Scientist: The target is serine/threonine-protein phosphatase 2 from Gammaproteobacteria.

Target sequence: MEFRHQHINVSNFNRVFVIGDIHGKLGHLKHTLQDIDFNPDTDLLISVGDLIDRGPQSAETLRFYSENDWFLSIIGNHELMMSNAMSVWELENKNKDQRRLLELWCKNGGDWALEESVDTLRSLQAIVEDMPSAITCDLPDGRKVGISHAQPHSLDWTEMQNWQGNMLENPRWIWGRTRIKGEPSDPVTNVDFTIHGHTRSDKVVRIANSYFIDTASRNDYAGEFTMIEILSGEFFSGITLEEWEGL

Starting binder sequence: MKILTDKEIEELFEKIIKLLESRGDEPAAKVVQTEVYTIAYSSPDNKEVITEILIDALDELEEEE

Predicted complex (target, then binder):
Amino acid sequence: MEFRHQHINVSNFNRVFVIGDIHGKLGHLKHTLQDIDFNPDTDLLISVGDLIDRGPQSAETLRFYSENDWFLSIIGNHELMMSNAMSVWELENKNKDQRRLLELWCKNGGDWALEESVDTLRSLQAIVEDMPSAITCDLPDGRKVGISHAQPHSLDWTEMQNWQGNMLENPRWIWGRTRIKGEPSDPVTNVDFTIHGHTRSDKVVRIANSYFIDTASRNDYAGEFTMIEILSGEFFSGITLEEWEGL
Amino acid sequence: MKILTDKEIEELFEKIIKLLESRGDEPAAKVVQTEVYTIAYSSPDNKEVITEILIDALDELEEEE
């Protein structure tokens, strides 16, 4: 798969929410959207990736994403693992490494795929392989917001916008966990702020102008969703999975 | 076996990925990438395991020459 950047002018939306890793928790997501009075006619939702694996509704989450034009997402490392496994899924005689791709995805929460038909998996594969790798939002006040799964590619966001590599090379933007540790701690240039998921945390982490919002994956994927409304800069927090299930 | 720094691990990883790609072994390259990054963030002991995986991969590549 090739790296794909998507540029979005968000001037016509009332509110634009960026949400942390969902991991197949579609019912929990829908409740969170209800709690903030999300309006699909005027509001936009952008996920930081990892729509699938771990949670109970991976296939349904991908379909929900694909069926709703107000729901955007970039690719996460779990969608990349799915794409890797699907590239060899139907091979009659797999070599050691081809078998290992399936094992690695299943070990990382992709075992739900074993219960799906091949036709379903191919339709879902098409969805994940069409996802952009990064998004840049142009805000009506002239600010820019960069979104990638794990961290920026470098300290210059234009390198993210213009990068021509494949998913095998320089994978820190989808897999890395160094920016969240302050490595590096310098601001990212040519963007006002960046938003990422991937590394679970108890609270939102800020490193200069980068925000890490994967709070829902804390406590064995039972945390609350965090969202940033990027036009106002306001943070929204859902309820935990346990609190939702007790309703 | 020496314990590599994070930077040395990354440099060795990139070398191995480029070698695998140049030989057209995309499944092997995908496996190395996925194992290194999923292992790297699961345990404090992971640098030794990651180092062993990368050195074994490089040794196999050199044996095939």
């Amino acid at each position: 798969m090739e790296f794909r950047h998507q540029h979005i002018n968000v001037s016509n939306f009332n509110r634009v929410f960026v949400i942390g890793d969902i991991h197949g928790k579609l019912g929990h997501l829908k409740h969170t959207l209800q709690d903030i009075d999300f309006n699909p006619d005027t509001d936009l939702l952008i996920s930081v990736g990892d729509l699938i694996d771990r949670g109970p509704q991976s296939a349904e989450t991908l379909r929900f994403y694909s069926e709703n034009d107000w729901f955007l997402s970039i690719i996460g490392n779990h969608e990349l693992m799915m794409s890797n496994a699907m590239s060899v899924w139907e091979l009659e005689n797999k070599n050691k490494d081809q078998r290992r791709l399936l094992e690695l995805w299943c070990k990382n929460g992709g075992d739900w795929a074993l219960e799906e038909s091949v036709d379903t998996l191919r339709s879902l594969q098409a969805i994940v392989e069409d996802m952009p790798s990064a998004i840049t939002c142009d805000l009506p006040d002239g600010r820019k917001v960069g979104i990638s799964h794990a961290q920026p590619h470098s300290l210059d966001w234009t390198e993210m916008q213009n990068w021509q590599g494949n998913m095998l090379e320089n994978p820190r933007w989808i897999w890395g966990r160094t920016r969240i540790k302050g490595e590096p701690s310098d601001p990212v240039t040519n963007v006002d702020f960046t938003i990422h998921g991937h590394t679970r945390s108890d609270k939102v982490v800020r490193i200069a102008n980068s925000y890490f919002i994967d709070t829902a994956s804390r406590n064995d994927y039972a945390g609350e969703f965090t969202m940033i409304e990027i036009l106002s800069g306001e943070f929204f927090s859902g309820i935990t999975l346990e609190e939702w299930e007790g309703l | 076996m020496k314990i590599l720094t994070d930077k040395e691990i990354e440099e060795l990883f990139e070398k191995i990925i480029k070698l695998l790609e140049s030989r057209g072994d995309e499944p092997a390259a995908k496996v190395v990438q996925t194992e290194v990054y999923t292992i790297a963030y699961s345990s404090p002991d992971n640098k030794e395991v990651i180092t062993e995986i990368l050195i074994d991969a490089l040794d196999e590549l050199e044996e095939e020459e």

Colleague: All structures and binding effects here are computed estimates that only experiments could confirm.

Scientist: In the first trial, does Y41R make the binder a weaker or stronger partner?

Colleague: Much weaker, the predictions suggest, and no reliable bound arrangement emerges. The binder's Tyr41 sits in a loop without lasting target contact, so lost contacts don't explain this. The starting design remains the current lead.

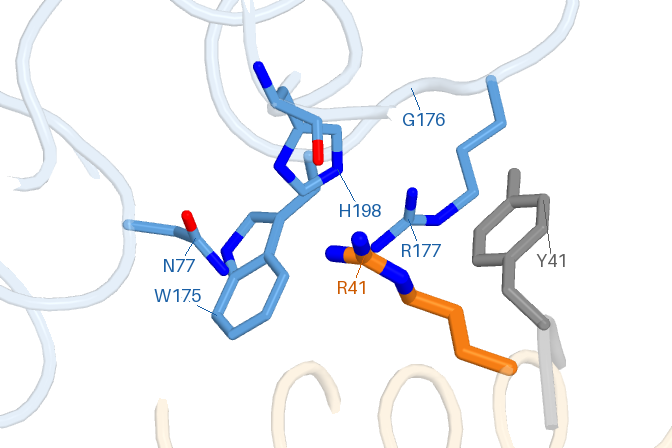
Y41R overlaid on the earlier pose near target Trp175 and Arg177, with the old side chain gray, the new one orange and target residues blue. Each close-up shows one of several predicted models, with close polar atoms joined by dashes; the text goes by what most predictions agree on, which may be fewer bonds.

Scientist: Are A28G, V31A, T38S and Y41F together bad news for binding?

Colleague: Yes, predicted binding suffers badly, with no dependable pose. In the binder's second helix, Val31 rests against target Asp97, Arg100 and Leu101, and Thr38 against Trp175. Smaller side chains may cover these poorly, and glycine can destabilize a helix, but no replacement can be singled out.

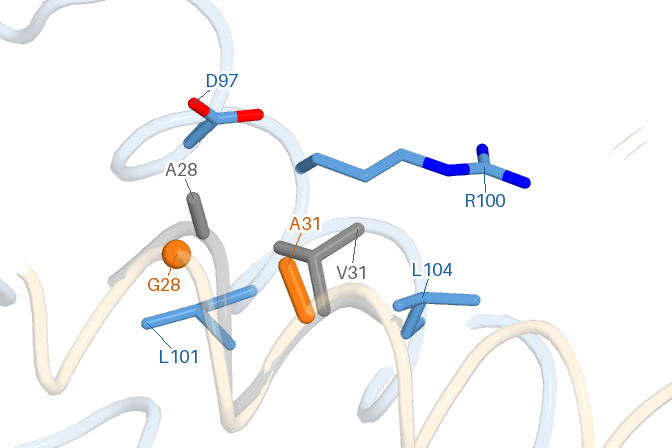
V31A and A28G overlaid on the earlier pose near target Asp97, Arg100, Leu101 and Leu104.

Scientist: Do F13H, E14K and Q33T give the target a stronger partner than the current lead?

Colleague: No, a roughly equivalent one in the model, so they aren't kept. The binder's Gln33 hydrogen-bonds to target Trp175 and the backbone of Met167 and Leu168. Threonine loses those bonds but still touches Leu168 and Pro171. In the binder's first helix, His13 preserves phenylalanine's contact with target Pro171, while Lys14 grazes target Glu169. Losses and gains might cancel.

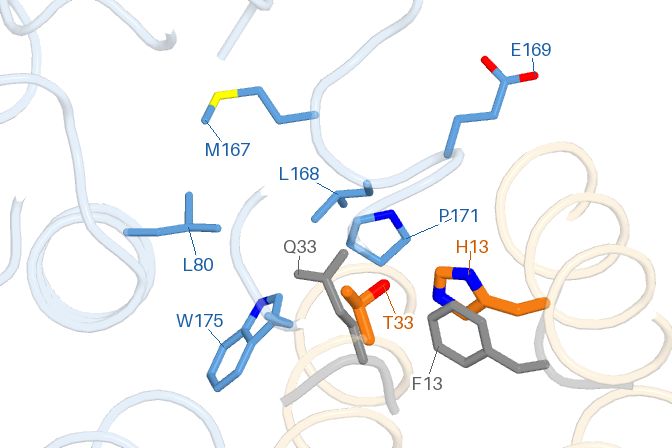
Q33T and F13H near target Met167, Leu168, Pro171 and Trp175.

Scientist: Could E10M, E14D, I17L and E26D cost the binder some grip?

Colleague: Yes, the predicted grip loosens sharply, leaving no trustworthy pose. Methionine cannot reproduce the salt bridge from binder Glu10 to target Arg172, and leucine reshapes binder position 17, which rests on target Leu168. Either could matter, as could the two shortened acidic side chains.

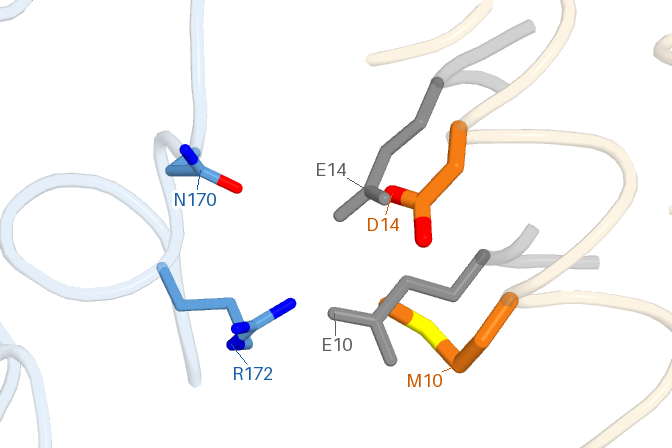
E10M and E14D overlaid on the earlier pose near target Asn170 and Arg172.

Scientist: Is the P27I variant a weaker or stronger partner?

Colleague: Stronger, by prediction, and it becomes the current lead. Near the start of the binder's second helix, proline touches target Asp97 and Gln98. Isoleucine keeps both and reaches Leu101, plausibly adding hydrophobic packing. Binder Asp25 also no longer sits close to the similarly charged target Asp97.

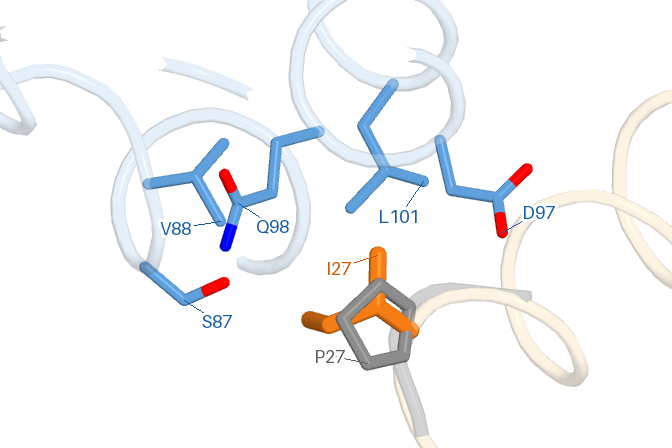
P27I near target Asp97, Gln98 and Leu101.

Scientist: Do D6E, L19M and A29G spell trouble for binding?

Colleague: No, predicted binding rises, and all three join the current lead. The contacts give no clear reason. Binder position 6 stays near the like charge of target Glu183, position 19 makes no consistent target contact, and Gly29 only brushes target Leu168, where alanine packed. Binder Thr38 gains contact with target Asn108, and binder Glu21 with target Glu169, but other contacts worsen.

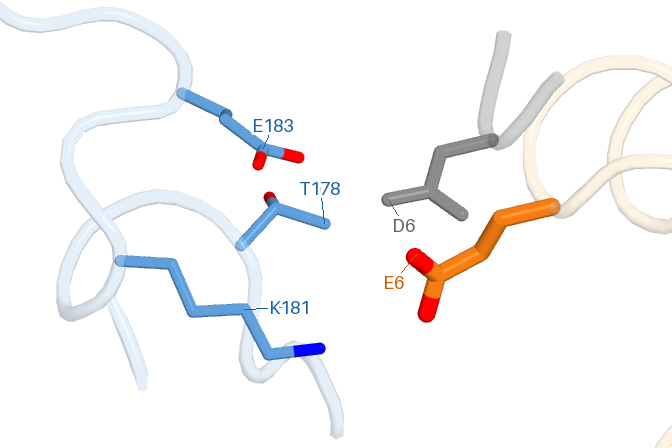
D6E near target Thr178, Lys181 and Glu183.

Scientist: Does T34G give the target a stronger partner?

Colleague: No, a far weaker one is predicted, without a credible pose. The binder's Thr34 nestles against target Met81, Leu104 and Trp175. Glycine probably leaves this hydrophobic patch uncovered and may also loosen the second helix.

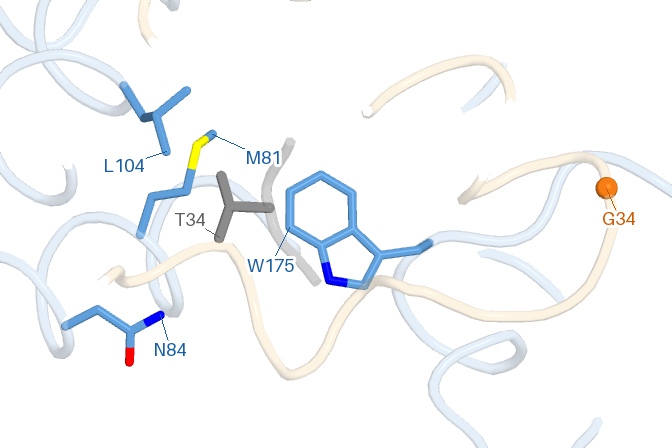
T34G overlaid on the earlier pose near target Met81, Leu104 and Trp175.

Scientist: Could T34V cost some grip?

Colleague: Yes, the modelled grip loosens. Valine is about threonine's size and touches the same three target residues, so the contacts don't explain it. Perhaps threonine's hydroxyl suits the polar edge of this patch. The current lead keeps threonine.

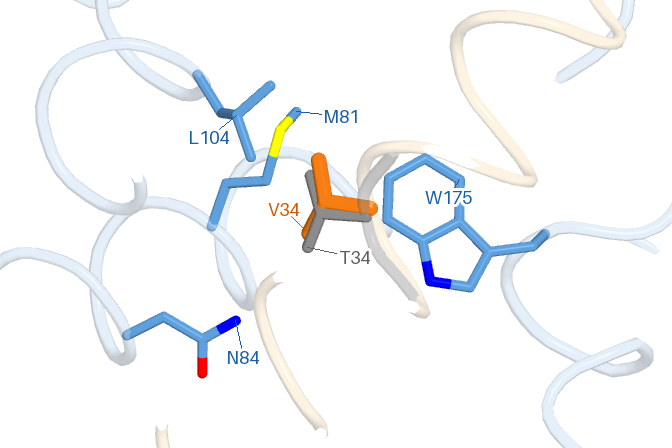
T34V near target Met81, Asn84, Leu104 and Trp175.

Scientist: With F13Y, E21I, T38S and E60K, is the binder weaker or stronger?

Colleague: Stronger, the model suggests, and this becomes the current lead. Binder Tyr13 still lies on target Pro171 and adds a hydrogen bond to the backbone of Leu168. Binder Ile21 gives up glutamate's hydrogen bond to target Asn166, but packs against Asn166 and Glu169 without the charge repulsion. Binder Glu26 now bonds to that asparagine, and binder Glu14 to the backbone of target Asn170.

These gains may outweigh binder Ser38 losing target Asn108 while keeping Trp175, and Lys60, in the binder's third helix, approaching the positive target Lys96. The credit belongs to the set.

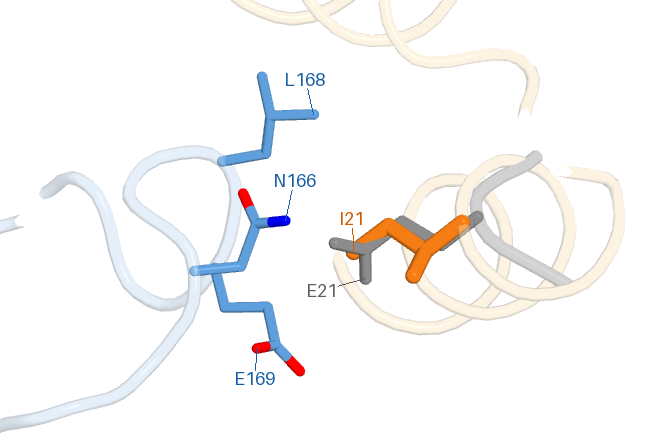
E21I near target Asn166, Leu168 and Glu169.

Scientist: Are E14N, E26L, V31F and T34I bad news?

Colleague: Yes, computed binding falls steeply, although binder Asn14 adds a hydrogen bond to target Asn170. Binder Leu26 cannot bond to target Asn166. In the binder's second helix, Phe31 trades target Leu101 for Leu104, Ile34 trades target Trp175 for Asn84, and Ile27 loses target Asp97 and Leu101. The extra bulk may push this helix out of its fit.

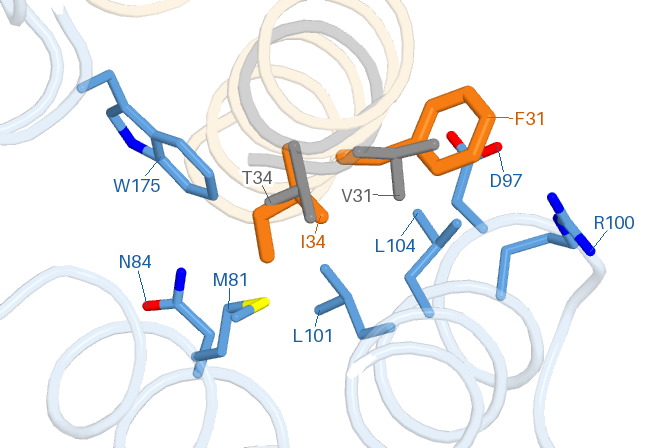
T34I and V31F near target Met81, Arg100, Leu101, Leu104 and Trp175.

Scientist: Would E14D, K18H and Q33G make a stronger partner than the current lead?

Colleague: No, a much weaker one is expected. Glycine erases the hydrogen bonds of binder Gln33 and its packing on target Leu168, Pro171 and Trp175. Binder Asp14 loses the bond to target Asn170, and position 18 loses a marginal contact. Salt bridges from binder Glu6 and Glu10 to target Lys181 and Arg172, respectively, also disappear. Since threonine at 33 was tolerated in combination, having no side chain there may matter more than losing its hydrogen bonds.

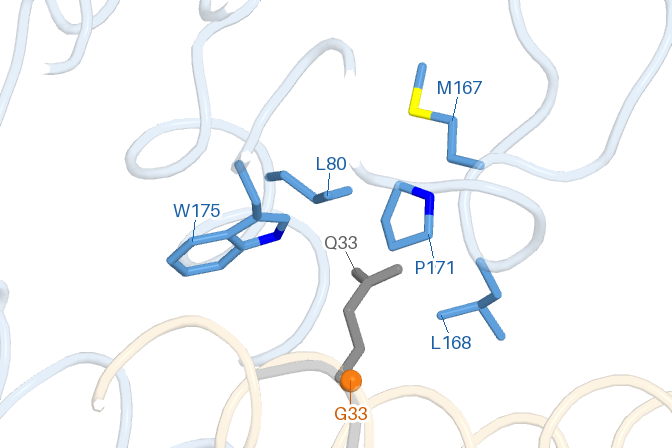
Q33G near target Met167, Leu168, Pro171 and Trp175.

Scientist: Could I17L, A28L, E35H and Y37L loosen the grip?

Colleague: Yes, greatly, by prediction, and no convincing complex forms. Binder Glu35 pairs with target Arg100, a salt bridge that mostly neutral histidine is unlikely to preserve. Binder Tyr37 lies against target Pro171 and Trp175, whose rings may prefer an aromatic neighbour. Leucine at binder positions 17 and 28 could contribute too.

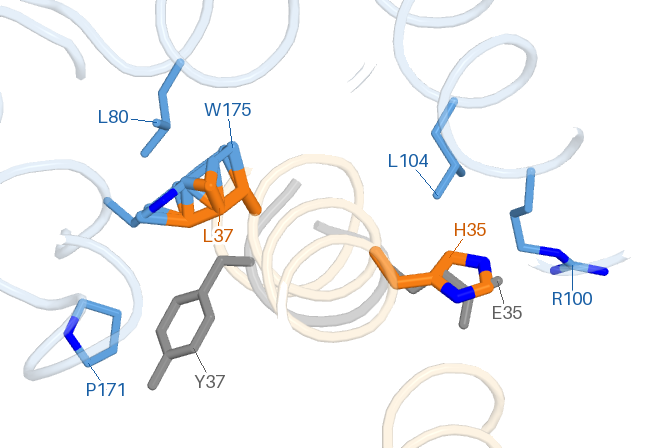
Y37L and E35H overlaid on the earlier pose near target Arg100, Leu104, Pro171 and Trp175.

Scientist: Is the variant with E14A, K30Q and E35A weaker or stronger?

Colleague: Weaker, the calculations suggest. The alanines remove the binder's hydrogen bond to target Asn170 and its salt bridge to Arg100. Binder Gln30 gains a hydrogen bond to target Asn84 but loses lysine's packing on Leu168. A new salt bridge from binder Lys60 to target Asp97 apparently fails to compensate.

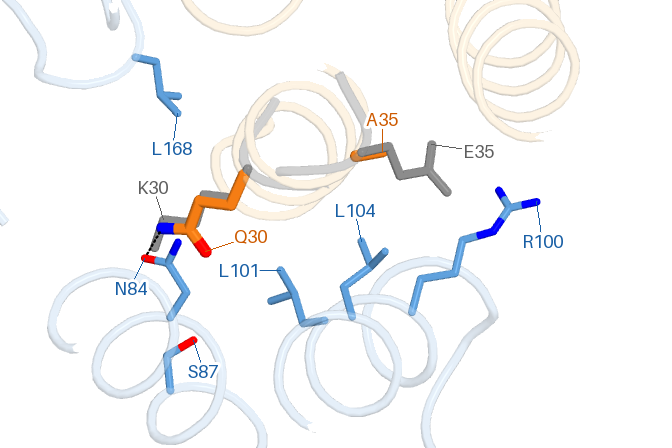
K30Q and E35A near target Asn84, Arg100, Leu104 and Leu168.

Scientist: Do E10Y, V31E and Q33S mean trouble?

Colleague: Yes, predicted binding drops heavily, and the pose becomes unreliable. Binder Tyr10 lacks the charge to pair with target Arg172. Binder Glu31 would put a negative charge beside target Asp97 and the hydrophobic Leu101, while binder Ser33 is probably too short for glutamine's contacts. Any of these could be responsible.

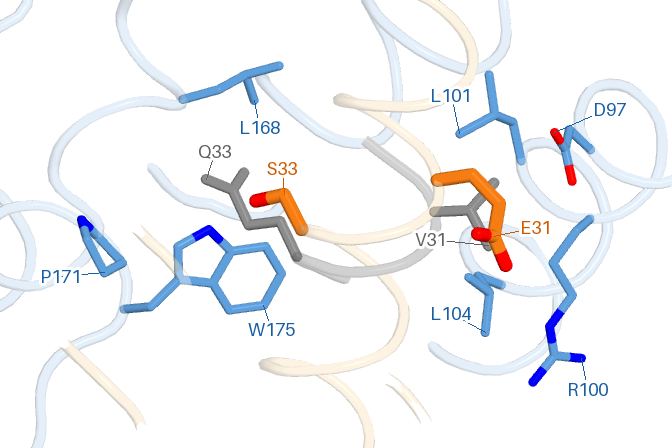
V31E and Q33S overlaid on the earlier pose near target Asp97, Leu101, Leu168 and Trp175.

Scientist: Does I17N give the target a stronger partner?

Colleague: No, a far weaker one in the model. Binder Ile17 packs against target Leu168, whereas asparagine hydrogen-bonds to its backbone. Binder Glu14 also loses its bond to target Asn170, and binder Ile21 its contact with target Asn166. One polar bond seems a poor exchange for hydrophobic packing that may steady the first helix.

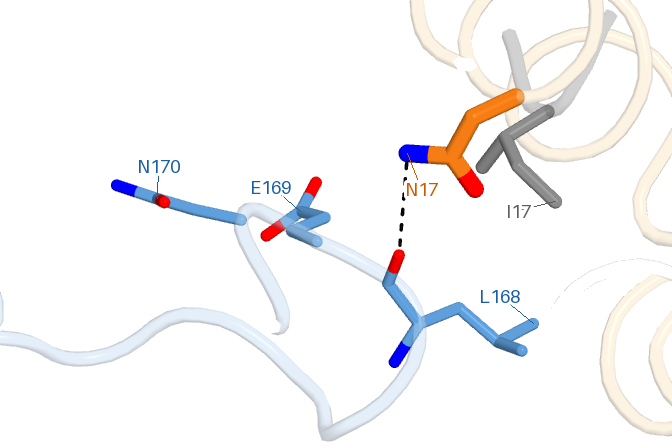
I17N near target Leu168, Glu169 and Asn170.

Scientist: Which design comes out best overall?

Colleague: The current lead, carrying D6E, F13Y, L19M, E21I, P27I, A29G, T38S and E60K. It is predicted to bind far better than the start, with a confidently modelled interface.

Final binder sequence: MKILTEKEIEELYEKIIKMLISRGDEIAGKVVQTEVYSIAYSSPDNKEVITEILIDALDKLEEEE

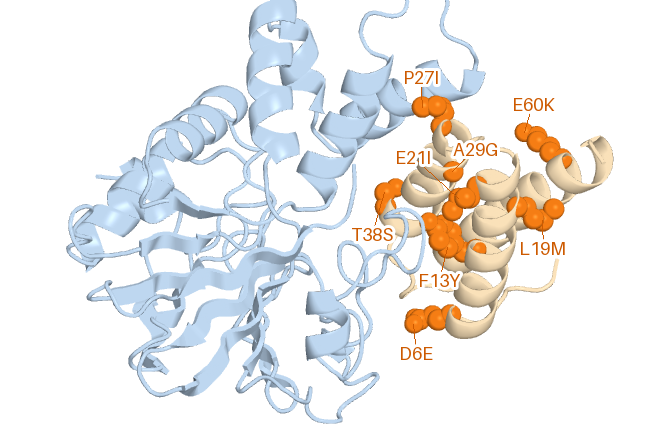
The final complex, with the target pale blue, the binder pale orange and side chains that differ from the start as orange spheres.

Scientist: What does this target want from a binder?

Colleague: The predictions favor closely fitted packing from two helices. Single replacements give the clearest evidence: binder Ile17 against target Leu168, binder Ile27 reaching target Leu101, and binder Thr34 against target Met81, Leu104 and Trp175.

Combined replacements give less certain support for a compact hydrophobic residue at binder position 31, aromatics at 13 and 37 beside target Pro171, and an uncharged residue at 21 near target Glu169. They also favor keeping binder Gln33 against target Trp175, and binder glutamates at 10 and 35 facing target Arg172 and Arg100.

The predictions argue against glycine or valine at binder position 34, asparagine at 17 and arginine at 41. More tentatively, they discourage removing the side chain at 33 and adding bulk or negative charge at 31.